# An antibody Fv against the Toprim domain of RecR

The target is the Toprim domain of recombination protein RecR from *Pelodictyon phaeoclathratiforme*.

Target sequence: SVICVVESPVDMLAFEKTGHYKGLYHVLHGVISPLDGIGPDDIKVRELLLRFTMPQSPAVREVVLALNPTIEGETTALYLSKLLKPLGIHVTKIARGIP

Starting Fv, numbered sequentially along each chain: VH: QVQLVQSGAEVKKPGASVKVSCKASGYTDDFYLINWMRQAPGQGLEWMGWISVYDRRIKYADKFQGRVTFTLDTSISTAYMELSRLRSDDTAVYYCARADYFERYFEYWGQGTLVTVSS VL: DVVMTQSPLSLPVTLGQPASISCRSSQSLVSINGVSKLHWYLQKPGQSPQLLIYKASNRASGVPDRFSGSGSGTDFTLKISRVEAEDVGVYYCMQDRYGRPTFGQGTKLEIK

Predicted structure:
């Protein structure tokens, strides 16, 4: 199955309203921002990893990164790609606007 | 291997400006910050701010806002720190240091640049 | 700003004996994921600082195992199990939890 990663609950609702996605979501509750001093330890990255390292049915093998098209969103997407790909997870990025 | 090499010592008069360079070498990507610190004689370390090599964003420590400018010349892998309106209490060794873009501690340090401000 | 207070500021030690350096922060350094954003550096005489310990307890590459870090929240300790001559210098703790790094005053370790 697939997990769609979003920054906030509002982003999840916007993505849900498209009607074209029926999979699971993970909400990070933030983005990595060097300017604001927000690093990976300050957002829900650990919780995302637990979803891939624990038994699930069906197994999650793909992540869709639906982060905002900002420098912070791209930085977060880059980090998650570098973190997840070595675990054998297929990572796809999509361009999503905030309604 | 990553190395940071800084420009040589400077002697300046009060009111002048100084520009210290920090040249990075080694096999690296551009996902890092160059931080600047200083250390007055016999004193501890003081953070001045950073510049991101990846996206050119800058953060200055409040104390130096308005007097310090960070720049990059990526064609020669060099970061610069310019401090203006120098005072005698700006006499210090100035360090550049590299932090990973995602992890903020300072893995690699330059050798330091002594700036002496005297009348 | 987060104030970092080290003690002692001067630490004379006999070769081969243990040493312990304390660092206290004015605010908690624990991130949402339970990681303490506290790091230790050593500045040997005439040299620039070098990283010893990151995230409270992790030794940097090449650092001997006689160095260890512990603590969480606001109280942290750097320990050297057996001091060697090459350990002489000034030890600094630093926090980066809140986006503006601050350093302790330094602890000068000397051989008696």

All structures and outcomes described here are computed predictions, not measurements.

## CDR-L3 and CDR-H1

Trial 1 changes light arginine 97 to lysine, and predicted affinity rises. Both residues form a salt bridge with target Asp42. Nearby, light Asn33 trades its hydrogen bonds to the backbone of target Asp41 and Ile43 for bonding to the Asp41 side chain. Lysine may fit this acidic site better while supplying the same charge, though the contacts do not establish why. Lys97 enters the baseline, the design on which the next change is made.

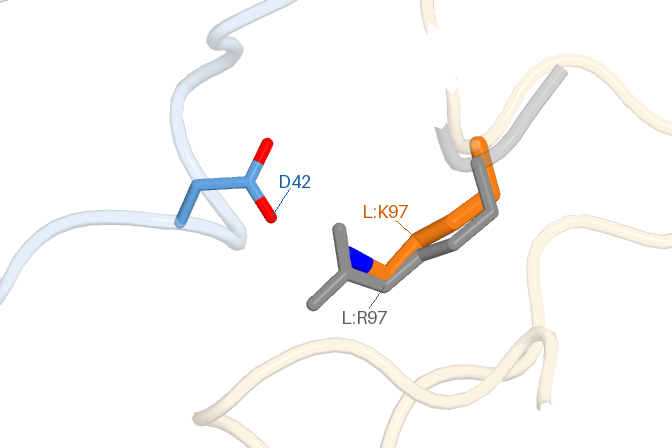
Light arginine 97 (gray) to lysine (orange), with target Asp42 in blue. These views use one predicted model apiece and draw its polar contacts as dashes; some don't hold up in repeat predictions, and the text doesn't count them.

Trial 2, heavy tyrosine 32 to serine, outperforms the baseline in silico. Neither side chain has a lasting contact with the target, but heavy Tyr54 shifts its packing from target Leu78 to Thr75. The benefit is presumably indirect, with the smaller residue letting neighboring loops settle differently. Ser32 is carried forward.

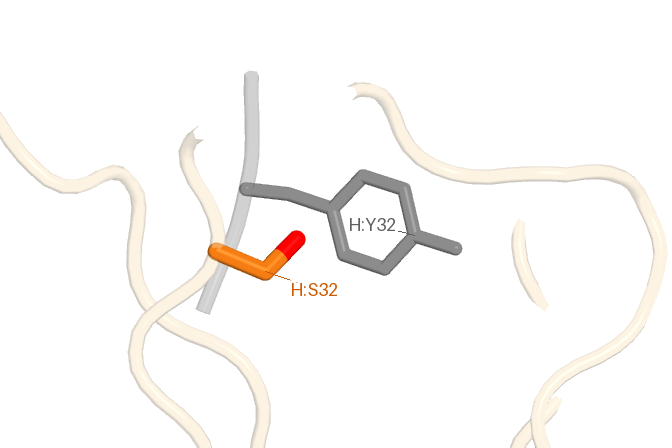
Heavy tyrosine 32 to serine, with no target residue near enough to be drawn.

## Around target Thr75 and Asp41

Trial 3 changes heavy tyrosine 101 to leucine, giving a poorer predicted binder. Like the tyrosine, leucine at this CDR-H3 position rests against target Pro34 and Thr75. However, heavy Tyr54 moves from target Thr75 back to Leu78, and light Lys37 loses a salt bridge with target Asp41. A branched side chain may reach the same partners as a flat ring without supporting the same arrangement around them. Tyr101 stays.

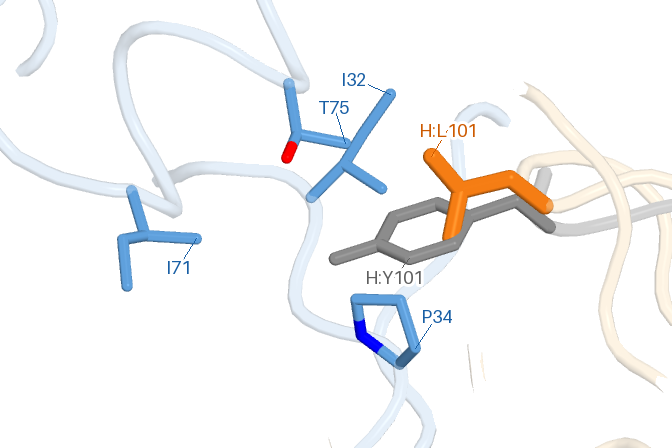
Heavy tyrosine 101 to leucine, with target Ile32, Pro34, Ile71 and Thr75.

In trial 4, light lysine 55 to tyrosine is predicted to be harmful. The lysine, in CDR-L2, forms a salt bridge with target Asp41, whereas tyrosine finds no stable partner. Light Ser31 redirects its hydrogen bonding from target Asp42 to Asp41, and heavy Glu103 no longer sits near the like charge of Asp41. These adjustments apparently cannot replace a positive charge facing the carboxylate, and the baseline keeps Lys55.

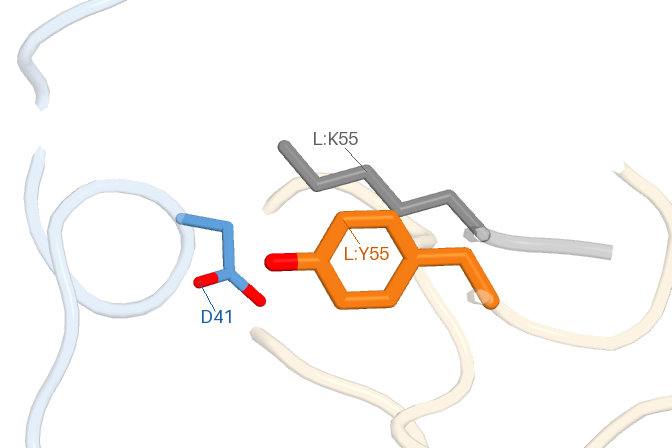
Light lysine 55 to tyrosine, shown with target Asp41.

Trial 5 changes heavy tyrosine 101 to glutamine, and predicted affinity falls. Glutamine gives up the packing on target Pro34 and Thr75 and only grazes Leu78 and Lys82. Heavy Trp50 also loses target Pro34, and heavy Tyr54 loses target Thr75, although some contacts form elsewhere. Since neither a nonpolar nor a polar replacement matches tyrosine, the size and shape of its ring probably matter. The change is dropped.

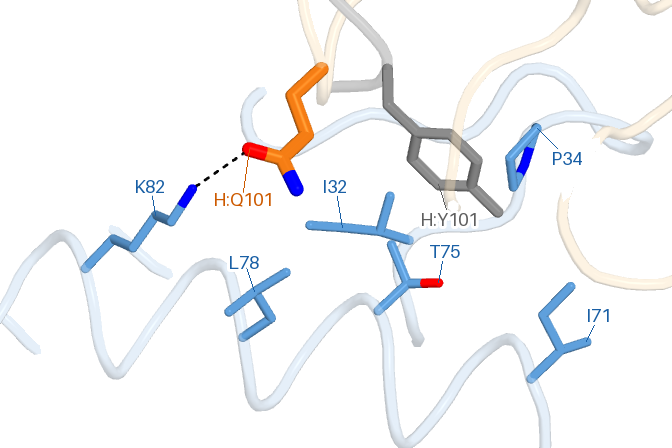
Heavy tyrosine 101 to glutamine, with target residues including Pro34, Thr75, Leu78 and Lys82.

Trial 6, light asparagine 33 to glutamine, underperforms in silico. The asparagine, in CDR-L1, lies against target Asp41 and Arg46 and hydrogen-bonds to the Asp41 side chain. Glutamine keeps the packing but bonds instead to target Glu47 and the backbone of Asp41 and Ile43. Meanwhile, light Lys37 switches its salt bridge from target Asp41 to Asp42, and light Ser31 loses its bond to Asp42. The extra methylene seems to pull a polar network out of its preferred register, so Asn33 remains.

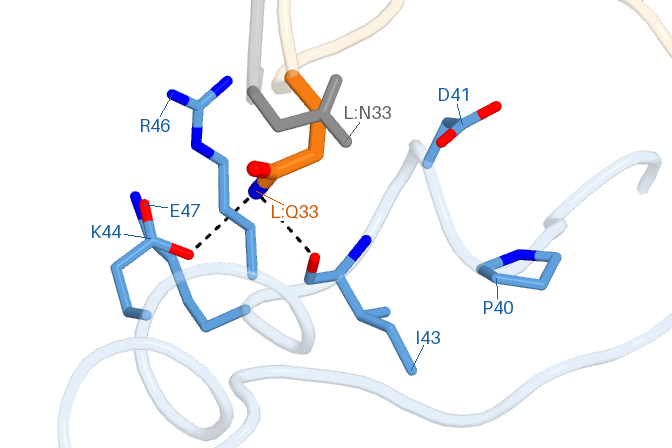
Light asparagine 33 to glutamine, with target residues including Asp41, Ile43, Arg46 and Glu47.

## Around target Gly37

Trial 7 changes light glycine 99 to alanine, and the variant is predicted to bind more tightly. Glycine at this CDR-L3 position only brushes target Gly37, while alanine packs against target Asp36. The added methyl group may fill a small gap, and it may also stiffen the loop. Heavy Lys59 loses its hydrogen bond to the backbone of target Leu35, apparently an affordable cost. Ala99 joins the baseline.

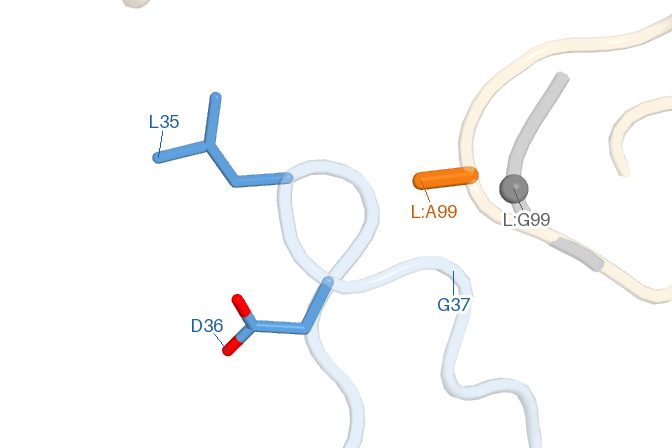
Light glycine 99 to alanine, with target Leu35, Asp36 and Gly37.

With heavy arginine 104 to asparagine in trial 8, predicted affinity falls. The arginine reaches from CDR-H3 to lie against target Pro34 and Gly37 and hydrogen-bonds to the Gly37 backbone. Asparagine makes no persistent contact, probably because it is too short to span the gap. Heavy Leu33 also leaves target Pro34, and the salt bridge between light Lys37 and target Asp41 disappears. Arg104 is retained.

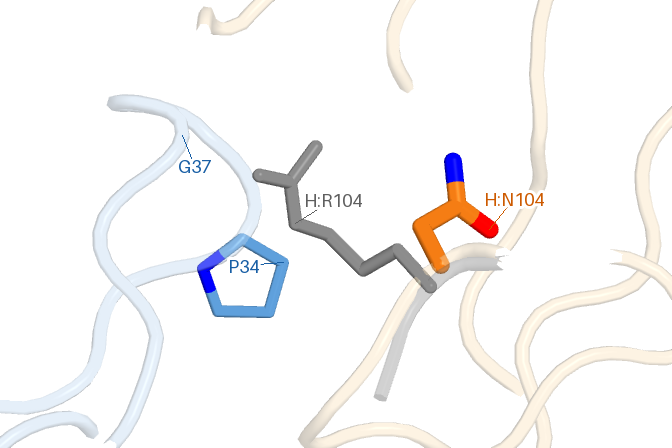
Heavy arginine 104 to asparagine, with target Pro34 and Gly37.

## Target Leu78, Tyr79 and the neighboring aspartates

In trial 9, heavy phenylalanine 31 to leucine is predicted to be helpful. Both side chains pack from CDR-H1 against Leu78 on a target helix, and the rest of the interface keeps its contacts. The smaller hydrophobic residue may fit more comfortably, but the contacts alone do not explain the gain. Leu31 becomes part of the baseline.

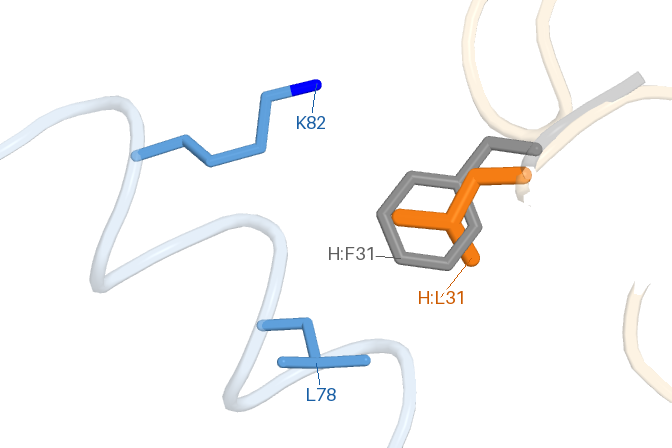
Heavy phenylalanine 31 to leucine, with target Leu78 and Lys82.

Trial 10 changes heavy phenylalanine 102 to tyrosine and leaves predicted affinity about the same. Either ring sits among target Ile32, Pro40, Thr75 and Tyr79. Tyrosine adds a hydrogen bond to the Thr75 backbone, while packing is lost between heavy Leu31 and target Leu78 and between light Lys37 and target Asp41. These effects may cancel, particularly as a hydroxyl must shed water to enter an interface. The baseline keeps Phe102.

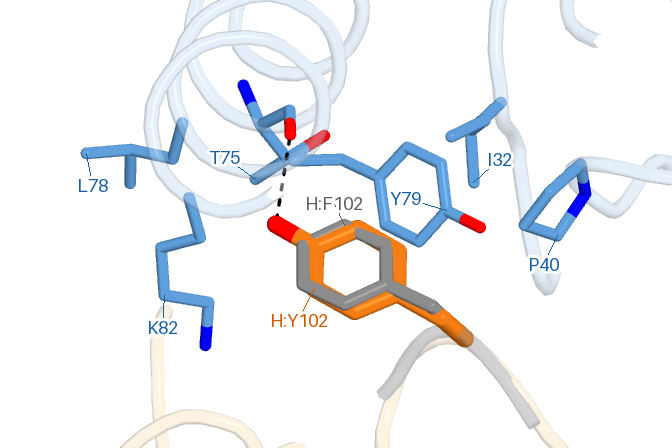
Heavy phenylalanine 102 to tyrosine, with target residues including Ile32, Pro40, Thr75 and Tyr79.

Trial 11, light asparagine 33 to glutamate, gives a variant predicted to bind more weakly. Glutamate touches more of the target, adding Ile43, Lys44 and Val45, and bonds to the backbone of Val45 and Arg46. Yet it replaces the hydrogen bond to the target Asp41 side chain with a nearby like charge, and light Ser31 again loses its bond to target Asp42. Repulsion may contribute, but neutral glutamine also underperforms, so excess length is the likelier shared cause. Asn33 stays.

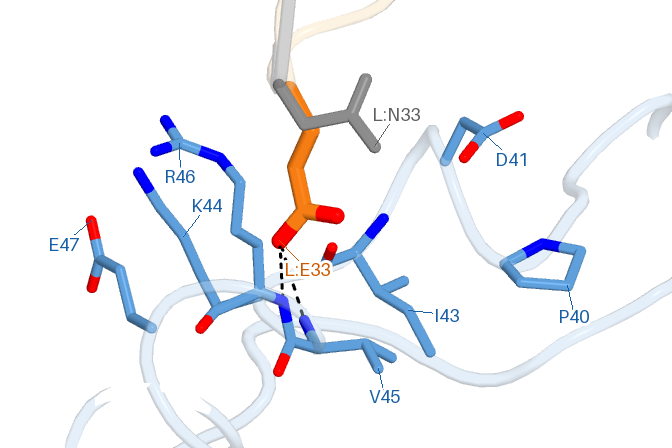
Light asparagine 33 to glutamate, with target residues including Asp41, Ile43, Lys44, Val45 and Arg46.

Trial 12 changes heavy phenylalanine 102 to proline, and predicted affinity falls sharply. The variant cannot be placed reliably on the target, so its contacts are unknown. Proline removes the ring that lies among target Ile32, Pro40, Thr75 and Tyr79, and it also constrains the CDR-H3 backbone. Either effect could be responsible, and the tolerated tyrosine has neither. The change is discarded.

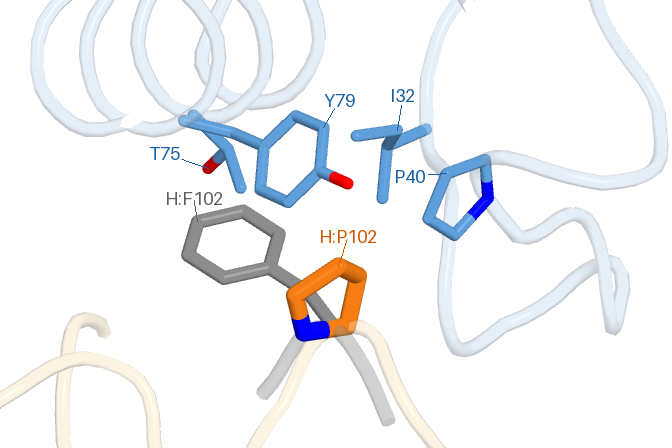
Heavy phenylalanine 102 to proline, with target Ile32, Pro40, Thr75 and Tyr79.

Light lysine 97 to tyrosine, in trial 13, yields a poorer predicted binder. The salt bridge with target Asp42 gives way to glancing contact with Gly37 and Asp42. Light Ser31 also loses its bond to target Asp42, and light Ile32 its backbone bond to target Asp41. Both arginine and lysine pair with the aspartate, which suggests that this position needs a positive charge more than bulk. Lys97 remains in the baseline.

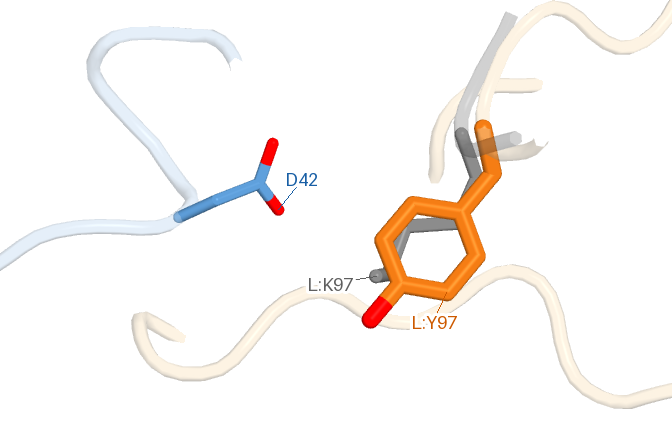
Light lysine 97 to tyrosine, shown with target Asp42.

## The heavy chain at target Pro34, Leu35 and Glu72

Trial 14 changes heavy arginine 57 to glutamine and underperforms in silico. This CDR-H2 arginine packs against target Leu35 and Ile71 and forms a salt bridge with Glu72. Glutamine keeps only the Leu35 contact. In the same loop, heavy Asp55 leaves target Ile71 and heavy Tyr54 loses its hydrogen bond to target Glu74. Arginine's reach and charge probably help hold the loop against the target helix, and Arg57 is kept.

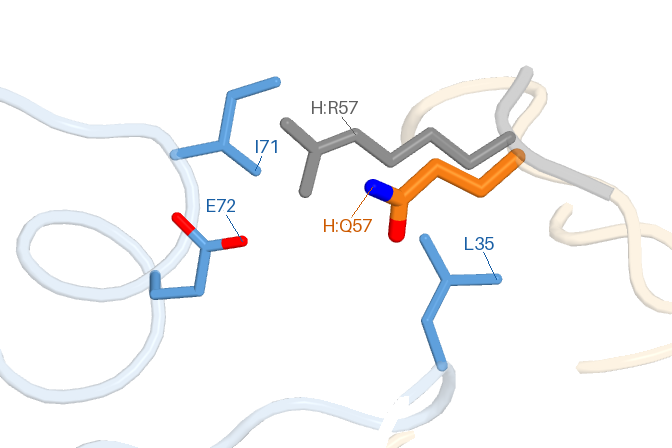
Heavy arginine 57 to glutamine, with target Leu35, Ile71 and Glu72.

In trial 15, heavy leucine 33 to asparagine is predicted to be very harmful. The leucine, in CDR-H1, rests on target Pro34, whereas asparagine holds no steady contact. Heavy Leu31 also loses target Leu78, and heavy Tyr54 loses its bond to target Glu74 and its packing on Thr75. New contacts from heavy Tyr101 and Phe102 do not compensate. A polar amide is a poor match for proline's nonpolar ring, and the wider losses suggest that leucine also supports its neighbors. Leu33 stays.

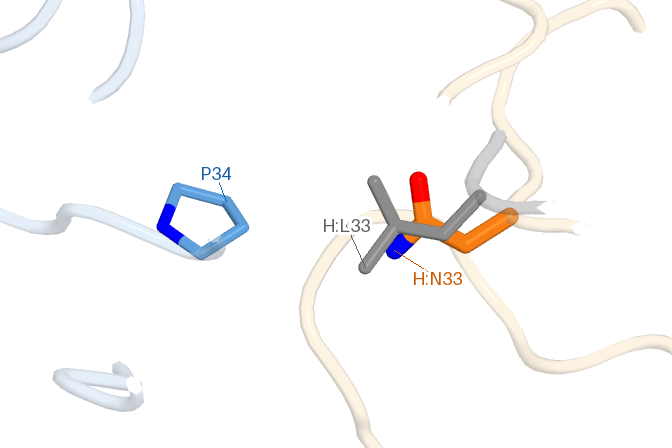
Heavy leucine 33 to asparagine, shown with target Pro34.

Trial 16, heavy lysine 59 to valine, is predicted to be harmless but brings no clear gain. The lysine, in CDR-H2, packs against target Leu35, which valine scarcely reaches. Nothing else shifts, and the lysine has no salt bridge with the target to lose, so its contribution appears small. The baseline keeps Lys59.

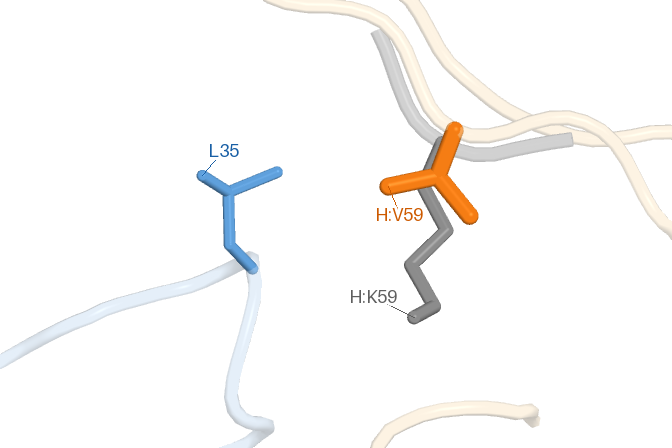
Heavy lysine 59 to valine, shown with target Leu35.

Trial 17 changes heavy arginine 57 to glutamate, and the variant is predicted to bind more weakly. Like glutamine, glutamate keeps target Leu35 but loses Ile71 and the salt bridge with Glu72, and heavy Asp55 again leaves target Ile71. The neutral and acidic replacements share these losses, so the missing arginine interactions are a plausible explanation without invoking repulsion. Arg57 is retained.

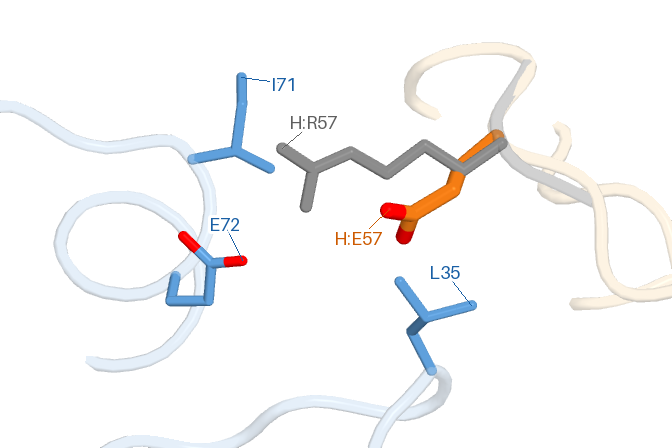
Heavy arginine 57 to glutamate, with target Leu35, Ile71 and Glu72.

## The whole interface

The best design of the series is the baseline reached in trial 9, a far better predicted binder than the start, with a confidently modelled interface. It combines heavy phenylalanine 31 to leucine, heavy tyrosine 32 to serine, light arginine 97 to lysine and light glycine 99 to alanine.

Final sequence: VH: QVQLVQSGAEVKKPGASVKVSCKASGYTDDLSLINWMRQAPGQGLEWMGWISVYDRRIKYADKFQGRVTFTLDTSISTAYMELSRLRSDDTAVYYCARADYFERYFEYWGQGTLVTVSS VL: DVVMTQSPLSLPVTLGQPASISCRSSQSLVSINGVSKLHWYLQKPGQSPQLLIYKASNRASGVPDRFSGSGSGTDFTLKISRVEAEDVGVYYCMQDKYARPTFGQGTKLEIK

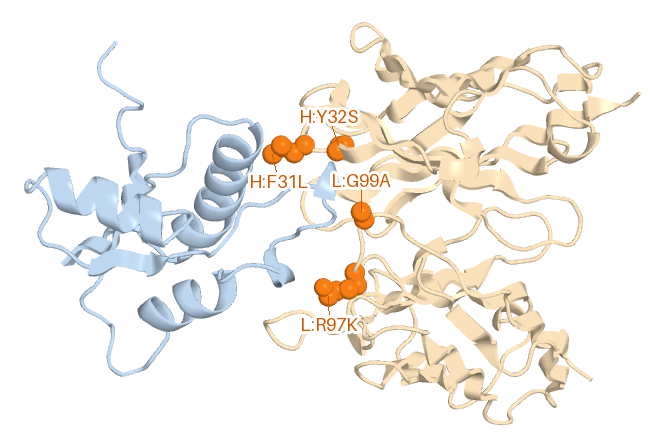
The final complex, with the target in pale blue, the binder in pale orange and the side chains that differ from the start as orange spheres.

On the heavy chain, the predictions favor nonpolar packing around target Pro34 and the helix bearing Thr75, Leu78 and Tyr79. That means leucine at heavy 31 and 33, tyrosine at 101, and phenylalanine or tyrosine at 102. They also favor arginine at heavy 57, to pair with target Glu72, and at heavy 104, to reach the backbone of target Gly37. Serine is preferred to tyrosine at heavy 32, while heavy 59 accepts lysine or valine.

On the light chain, the predictions favor positive charge opposite the target's aspartates, with light Lys55 facing target Asp41 and light Lys97 facing target Asp42. The short amide of light Asn33 suits the hydrogen-bond network there, and light Ala99 adds packing against target Asp36.

The largest predicted penalties come from proline at heavy 102 and asparagine at heavy 33. The predictions also argue against replacing the ring at heavy 101, shortening heavy 104, removing the salt-bridging charges, or lengthening light 33, even when the longer side chain touches more of the target.